# Antibody replacements against a bacterial Cro/Cl family transcriptional regulator

The target is a bacterial Cro/Cl family transcriptional regulator: MEPLLRAVSLAGGQTALARRIGKTQSHVAQWLRRGRVGPTACIPIETALGGQVTRYELRPDVFGKPPPSSPPWPSEALR

The starting Fv, numbered sequentially along each chain, is: VH: QVQLQQPGTELVNPGASLKMSCKTSGYNFTNSLIHWVKQTPGQGLEWIGAILPYDDLTSYSQKFKGKATLTTDTSSSTAYMQLSSLTSEDSAVYYCARQDMDDKIYWGQGTSVTVSS VL: QIVLTQSPSSLAVSVGEKVTLSCKSSQSLSSSGYGDDDLAWYQQKSGRSPKLLLHWVDTRASGVPDRFTGSGSGTDFTLTISSVKAEDLAVYYCQQEEGLRLTFGGGTKLEIK

Computed backbone of the complex, before any changes:
């Protein structure tokens, strides 16, 4: 729920988020009432928001943990 | 219009593998979730697994791990299921089904597989 | 893992009768108690693929006549056909989502007398 509320806020409202992902405001409202987003909408939301809300936050039961970010080091990796 | 096209019938020998196709048309192949479902007469519908083409995320029913392998080819908007080590118990109708962002599921016509004795 | 049990397994009715089909889940499908279950109903006519009737318990798919209604919450769900027509001869399945997994009930065969 919190990641979806954050996505709505970042987009500028339910209608604004819906337009970015090709859905209606009422579809976004139904996700909010249900407490979860559909699995196929996660990547579109992530993409629309430049990764500020990720599929891993929206549906961890579907996508699991995010892949680890590239390890910066130990120092031999920086050559 | 969204369409899923599957071959109508396949006749295969026991012990062989079969790779069947599910060709989709429409805007959202990479963001669509493709499910595969087995139906035998009298036993109803069994979920095999699903694949999300965007990053090849897969999930399998425990019963079908090792039996089924799901892949996609994004350039042709086609999902594939390979069944290995076929037996007569694999004779069934196999559906692909696409789940869109509206959470609705649209079914292909099914592929009828007969494993000859 | 969730098991969906449908009853009755088969049923014969006359055109115009009201029909109620049951789907019971081994575990509650609601995570919050708002009636936001991911339960769907499908119709399958002989020789054809399943067709979506309802999703999210009570939301009709496009083109589905209003004589089909869904209800229920928690573990108990029903599909009601208010006035059966001859073309409603089919097997009806309930279905639940859990992560990516789809679970299907065993089906109810509706026959027309």
């Amino acid at each position: 729920m919190e990641p979806l509320l954050r996505a709505v806020s970042l987009a500028g409202g339910q209608t604004a988020l819906a337009r970015r992902i090709g859905k209606t405001q009422s579809h976004v409202a139904q996700w909010l009432r249900r407490g979860r987003v559909g699995p196929t909408a996660c990547i579109p939301i992530e993409t629309a928001l430049g990764g500020q809300v990720t599929r891993y936050e929206l549906r961890p039961d579907v996508f699991g943990k995010p892949p680890p970010s590239s390890p910066p080091w130990p120092s031999e990796a920086l050559r | 219009q969204v369409q899923l096209q599957q071959p109508g019938t396949e006749l295969v020998n026991p012990g062989a593998s079969l790779k069947m196709s599910c060709k989709t048309s429409g805007y959202n192949f990479t963001n669509s979730l493709i499910h595969w479902v087995k139906q035998t007469p009298g036993q109803g519908l069994e979920w095999i697994g699903a694949i999300l083409p965007y990053d090849d995320l897969t999930s399998y029913s425990q019963k079908f791990k090792g039996k089924a392998t799901l892949t996609t080819d994004t350039s042709s908007s086609t999902a594939y299921m390979q069944l290995s080590s076929l037996t007569s118990e694999d004779s069934a109708v196999y559906y692909c089904a696409r789940q869109d962002m509206d959470d609705k599921i649209y079914w292909g016509q099914g592929t009828s597989v007969t494993v000859s004795s | 893992q969730i098991v969906l049990t449908q009853s009755p397994s088969s049923l014969a009715v006359s055109v115009g009768e009201k029909v109620t089909l049951s789907c019971k889940s081994s575990q509650s499908l609601s995570s919050s108690g708002y009636g936001d279950d991911d339960l769907a109903w499908y119709q399958q006519k002989s020789g054809r693929s399943p067709k979506l009737l309802l999703h999210w318990v009570d939301t009709r798919a496009s083109g589905v006549p209003d004589r089909f209604t869904g209800s229920g919450s928690g573990t108990d769900f029903t599909l009601t056909i208010s006035s059966v027509k001859a073309e409603d001869l089919a097997v009806y399945y309930c279905q639940q989502e859990e992560g990516l997994r789809l679970t299907f009930g065993g089906g109810t065969k509706l026959e027309i007398k």

All structures and binding outcomes here are computed predictions, not measurements.

## Mutant 1: VH L52->F, Y54->F, D100->Q and D102->W

In this mutant, predicted recognition of the target is far poorer than in the starting design, our first template. There, VH L52 rests against target F63, VH Y54 against target I43 and R55, and VH D102 against target H27, while the VH D100 backbone hydrogen-bonds to target T40. The mutant cannot be placed reliably, so its contacts single out no culprit.

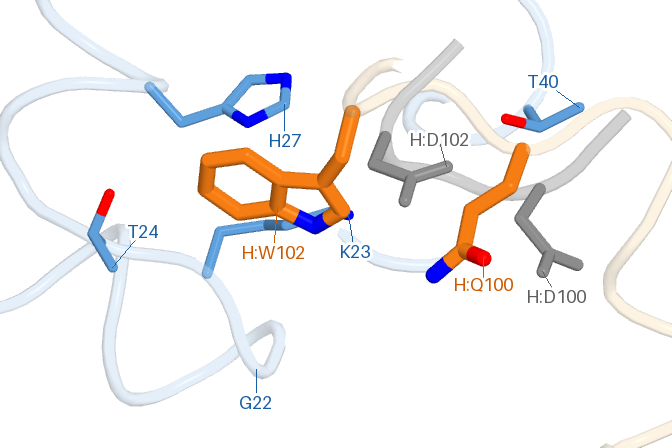
VH D102->W and D100->Q, overlaid on the template's pose near target K23, H27 and T40, with old side chains gray, new ones orange and target residues blue. Here and below, any dashes link polar atoms that lie close in one sampled model; a bond that most other predictions lack is treated as absent in the text.

## Mutant 2: VH D102->M

D102->M, in CDR-H3, is predicted to strengthen binding. Aspartate meets only target H27, whereas methionine also reaches target Q30 and W31. A longer, uncharged side chain probably fits this partly aromatic helix face better and costs less to bury. Although VH L57 loses contact with target V62, this mutant becomes the template.

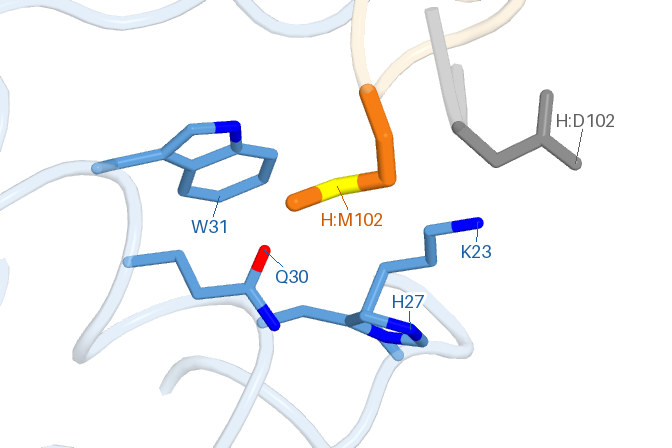
VH D102->M with target K23, H27, Q30 and W31.

## Mutant 3: VH D100->Q

The D100->Q mutant's affinity is estimated to be far below the template's, and no trustworthy pose emerges. VH D100 bonds to target T40 through its backbone, which glutamine could also do, so the contacts do not explain the loss. Perhaps the short, charged side chain helps shape CDR-H3. We keep D100.

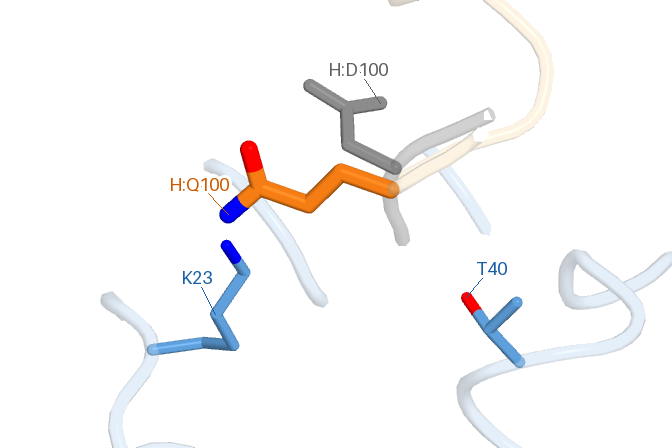
VH D100->Q, overlaid on the template's pose beside target K23 and T40.

## Mutant 4: VH L52->I, D55->K, D103->R and VL D58->F

Once these replacements are introduced, the Fv is expected to be a much weaker binder, and its position on the target is uncertain. Lysine at VH 55 turns a salt bridge with target R55 into a potential repulsion. VH D103, which only grazes target G38 and P39, also reverses charge. Added positive charge plausibly suits this arginine-rich surface badly, but branching at VH 52 beside target F63, or bulk at the non-contacting VL 58, may contribute.

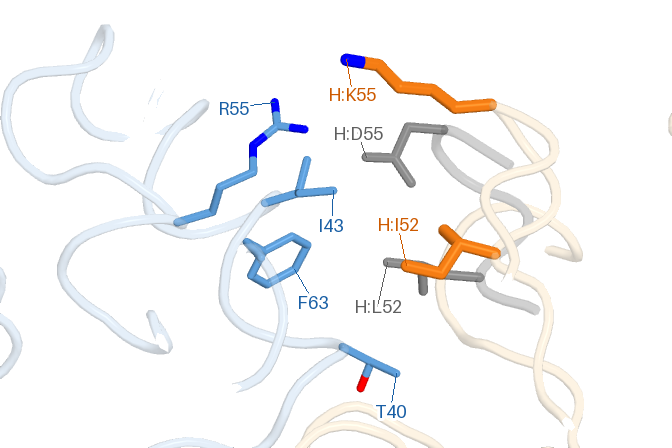
VH L52->I and D55->K, overlaid on the template's pose with target T40, I43, R55 and F63.

## Mutant 5: VH M101->I, M102->D and VL D38->Y, G99->S

The computed effect on binding is strongly detrimental, with no dependable pose. In the template, VH M101 nestles among target K23, T40, A41 and P44, and its backbone bonds to target W31 and T40. Rigid, branched isoleucine may fit there poorly. The mutant also gives up VH M102 and the VL D38 salt bridge to target R36, and adds a side chain at VL 99 near target D61 and V62, so the blame cannot be divided.

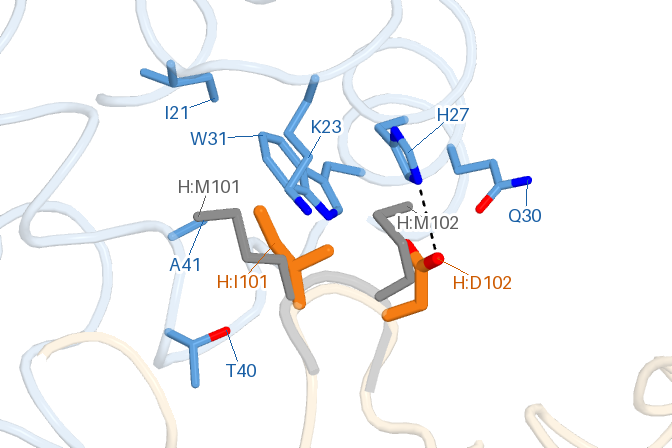
VH M101->I and M102->D with target K23, H27, W31, T40 and A41.

## Mutant 6: VH L52->F

With L52->F, the Fv is predicted to hold the target far less firmly. Leucine, in CDR-H2, touches target F63, and phenylalanine keeps that contact while adding target T40 and I43. Touching more residues is no guarantee of a better fit: the ring may crowd a space that leucine fills comfortably, though the contacts alone do not show this. L52 stays.

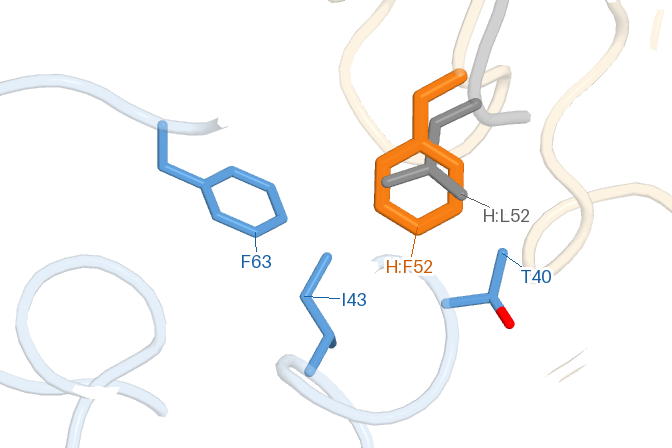
VH L52->F with target T40, I43 and F63.

## Mutant 7: VL D36->Y and L100->V

In this double mutant, modelled recognition of the target is better. VL D36 has no steady partner in the template, but tyrosine lies against target R36, a common pairing of an aromatic ring with arginine. At VL 100, leucine contacts target P39 and V62, while the smaller valine meets L78 in the target's C-terminal tail.

VH L33 and L52 also pick up target L78. A backbone hydrogen bond to target T40 appears at VH L33, while those from VH D100 and M101 disappear. Neither replacement can be credited alone, and both enter the template.

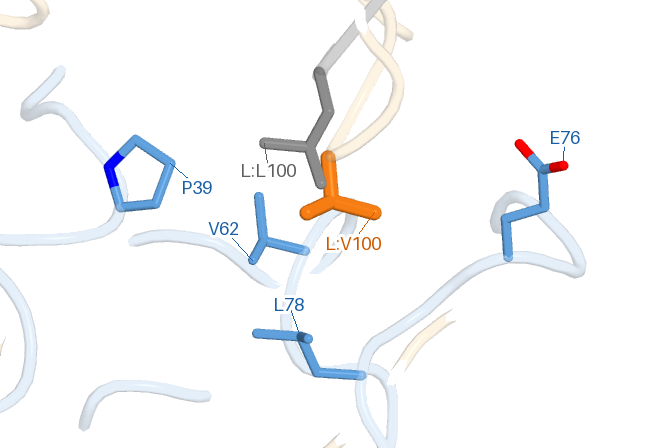
VL L100->V with target P39, V62, E76 and L78.

## Mutant 8: VH T58->P, D103->T and VL W56->Y, G99->T

This set, spread over four loops, is predicted to weaken binding greatly, and the complex has no well-defined arrangement. VH T58 shares a backbone hydrogen bond with target R79, which proline could disrupt because it lacks an amide hydrogen and restricts the chain. Tyrosine at VL 56 offers target Q30 and R34 a smaller ring than tryptophan does. VH D103 and VL G99 only skim the target, but none of the four is cleared.

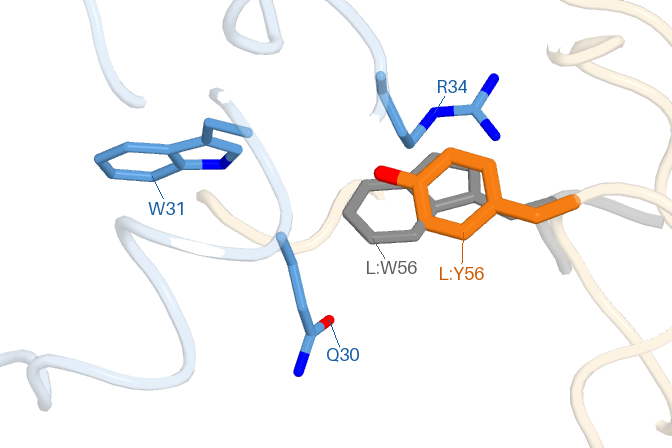
VL W56->Y, overlaid on the template's pose with target Q30, W31 and R34.

## Mutant 9: VH Y54->L and VL G35->N

This mutant's affinity is estimated to be much lower than the template's. Leucine keeps the tyrosine's contact with target I43 and extends to P44, while VL N35 brushes target R34, which glycine did not steadily reach. Nearby, VH N31 trades target P44 for a backbone bond to T40, and VH D55 meets target I43. VH L33 loses both target P39 and T40. This disturbance around CDR-H1 may outweigh the gains.

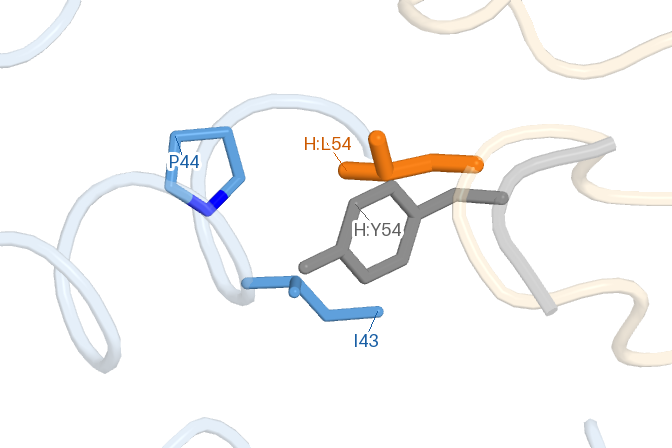
VH Y54->L beside target I43 and P44, with the template overlaid on the mutant's pose.

## Mutant 10: VH T58->I, M101->I, M102->D and VL R101->L

With these replacements in place, the Fv becomes a far weaker binder in the prediction, without a credible pose. As in mutant 5, it loses both CDR-H3 methionines, which cover the target from K23 and H27 across to A41 and P44. The repeat casts suspicion on that pair of replacements. However, the mutant also removes the salt bridge from VL R101 to target E76 and alters VH 58 beside target R79.

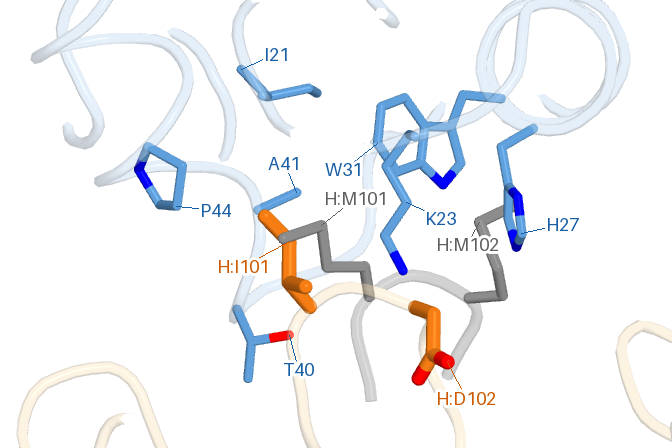
VH M101->I and M102->D with target K23, H27, W31, T40, A41 and P44.

## Mutant 11: VH Y54->L

The predicted effect of Y54->L alone is strongly detrimental. Leucine again touches target I43 and P44, and again VH N31 loses target P44 and VH L33 its bond to target T40. VH Q99 also leaves target P39, and a new salt bridge from VH D103 to target R36 does not compensate. In this template, leucine seems to take over target P44 at its neighbors' expense, which could account for mutant 9 too.

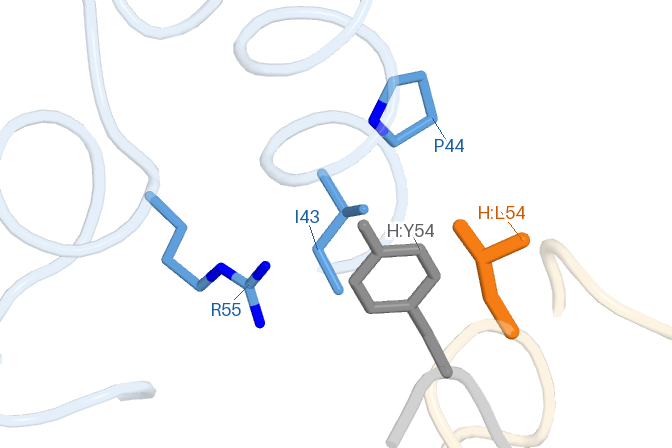
VH Y54->L with target I43, P44 and R55.

## Mutant 12: VH N31->D, M102->D and VL Y36->D, V100->L

With this combination, the modelled Fv holds the target much less firmly. It amounts to the starting design plus VH D31, which merely grazes target T40 where asparagine contacted P44. VH D102 hydrogen-bonds to target H27 but gives up K23, Q30 and W31. VL D36 has no steady hold on target R36, and VL L100 returns from target L78 to P39 and V62. The polar gains, including a salt bridge from VL E97 to target R36, apparently cannot replace the lost packing.

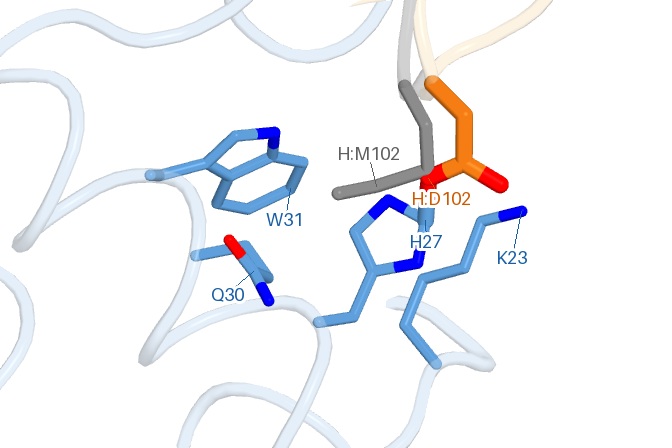
VH M102->D with target K23, H27, Q30 and W31.

## Mutant 13: VH A50->T, L57->M, T58->N and VL G99->N

Predicted recognition is far poorer in this mutant, whose placement is unresolved. All three VH positions face the target's tail in the template: A50 is just within reach of target L78, L57 lies against target L78 and R79, and T58 bonds to the target R79 backbone. Larger side chains at VH 50 and VL 99, the latter near target R59, D61 and V62, might cause crowding, but that remains a guess.

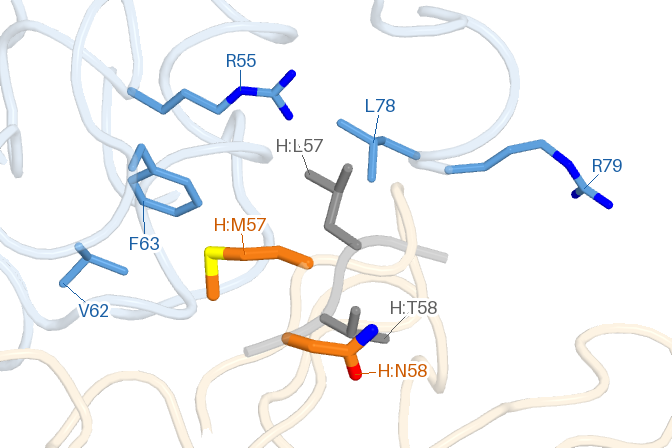
VH L57->M and T58->N with target V62, F63, L78 and R79.

## Mutant 14: VH Y54->L, D55->A and VL G35->N, E97->Q

These replacements, in CDR-H2, L1 and L3, are predicted to strengthen binding, and all enter the template. VH L54 contacts target I43, as tyrosine did. VH A55 gives up the salt bridge to target R55 and settles against F63. VL N35 lightly touches target R34, and VL Q97, like the glutamate before it, skims target P39.

The pose shifts. VH L33 and L52 release target L78, and VH L33 loses its bond to target T40. In exchange, VH N31 and M101 hydrogen-bond to target T40, and VH L57 regains target V62.

Only VH D55->A and VL E97->Q separate this from mutant 9, so one or both must change the outcome. Perhaps a small, uncharged residue at VH 55 lets CDR-H2 sit differently on target I43 and F63, making leucine acceptable next door.

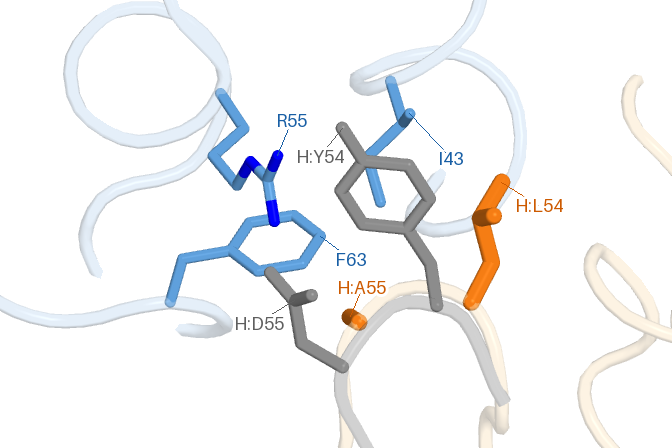
VH Y54->L and D55->A with target I43, R55 and F63.

## Mutant 15: VH L54->Y, A55->D, M102->D and VL Y36->D

Affinity for this mutant is estimated to fall far below the template's. VH Y54 keeps target I43, VH D55 swaps target F63 for the salt bridge to R55, and VH D102 hydrogen-bonds to target H27 while losing Q30 and W31. VL D36 only brushes target R34 and R36. VH N31 also loses its bond to target T40, and VL V100 leaves target P39. As a group, the aspartates seem poor substitutes for uncharged packing.

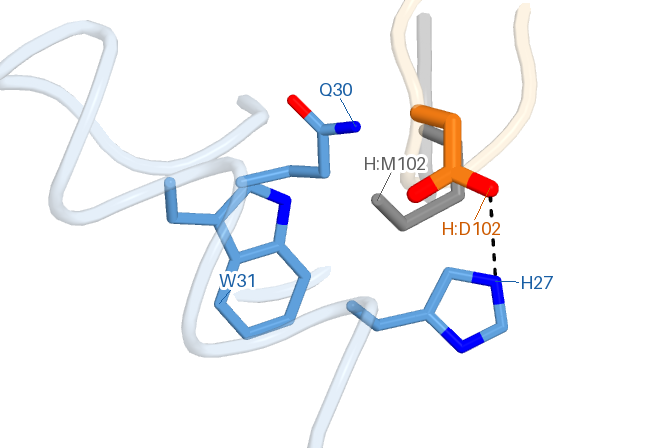
VH M102->D with target H27, Q30 and W31.

## Mutant 16: VH L54->Y, A55->D and VL N35->G, Y36->D

Once these reversions are made, the Fv is expected to be a much weaker binder. VH Y54 still meets target I43, but VH D55 finds no steady partner. VL G35 grazes target R34 as asparagine did, while VL D36 loses the tyrosine's close contact with target R36. VH N31, L33 and L57 lose interactions with target T40, P39 and V62, respectively. VH M102 is retained, so it cannot sustain the template's predicted binding by itself.

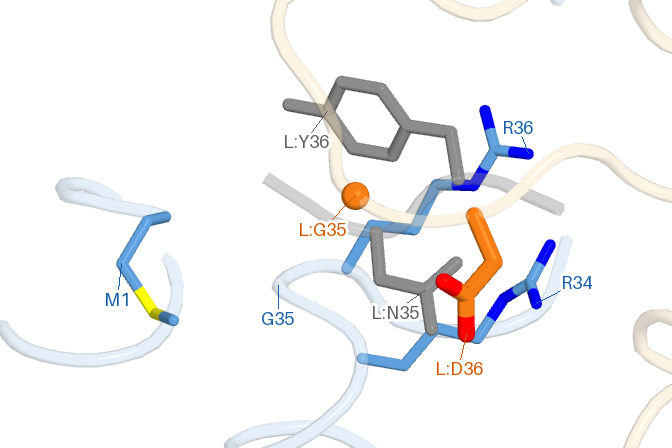
VL Y36->D and N35->G with target M1, R34, G35 and R36.

## Mutant 17: VL S32->G and G33->N

The computed effect of this pair on binding is about neutral. Neither CDR-L1 position contacts the target steadily before or after, which probably explains the tolerance. The template is unchanged.

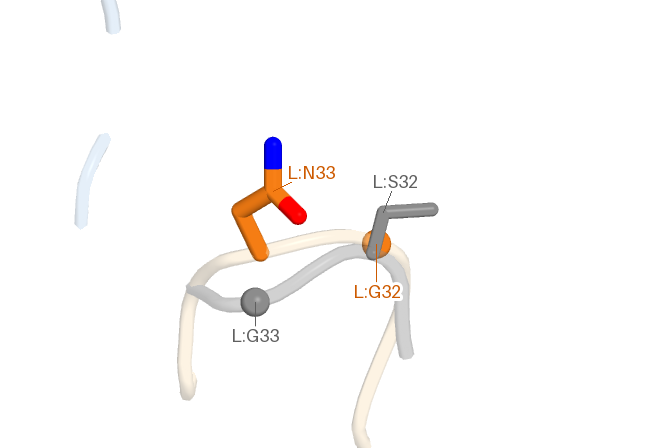
VL S32->G and G33->N, with no target residue near enough to draw.

## The final design

Mutant 14 is the best overall, with a confidently modelled interface and far better predicted binding than the start. It carries VH Y54->L, D55->A and D102->M, together with VL G35->N, D36->Y, E97->Q and L100->V.

Its sequence is: VH: QVQLQQPGTELVNPGASLKMSCKTSGYNFTNSLIHWVKQTPGQGLEWIGAILPLADLTSYSQKFKGKATLTTDTSSSTAYMQLSSLTSEDSAVYYCARQDMMDKIYWGQGTSVTVSS VL: QIVLTQSPSSLAVSVGEKVTLSCKSSQSLSSSGYNYDDLAWYQQKSGRSPKLLLHWVDTRASGVPDRFTGSGSGTDFTLTISSVKAEDLAVYYCQQQEGVRLTFGGGTKLEIK

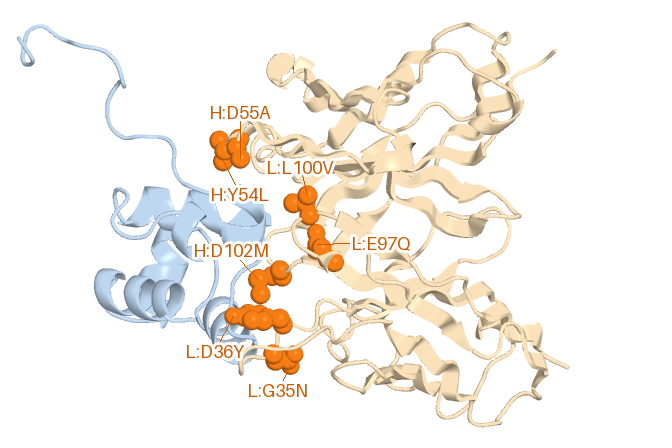
The final complex, with the target pale blue, the Fv pale orange and side chains that differ from the start as orange spheres.

## What this target wants from a binder

The predictions favor a CDR-H3 with long, uncharged side chains. VH M102 on target H27, Q30 and W31 is the one gain shown by a single replacement. Beside it, VH M101 spans target K23, W31, T40, A41 and P44, while VH N31 and the backbones of VH D100 and M101 hydrogen-bond to target T40.

Target I43, V62 and F63 appear to suit modest aliphatic side chains: leucine at VH 52, 54 and 57, and alanine at VH 55. Leucine at VH 54 is favored only alongside VH A55 and VL Q97. VH L33 and VL V100 cover target P39.

Around target R34 and R36, the favored design combines the aromatic rings of VL W56 and Y36 with salt bridges from VL D38 and VH D103, though none is tested alone.

The predictions argue most directly against phenylalanine at VH 52, glutamine at VH 100 and a return to aspartate at VH 102. Isoleucine at VH 101 and added positive charge at VH 55 and 103 are also suspect, but appear only in combinations. An extra contact or salt bridge is worth judging by what its neighbors lose.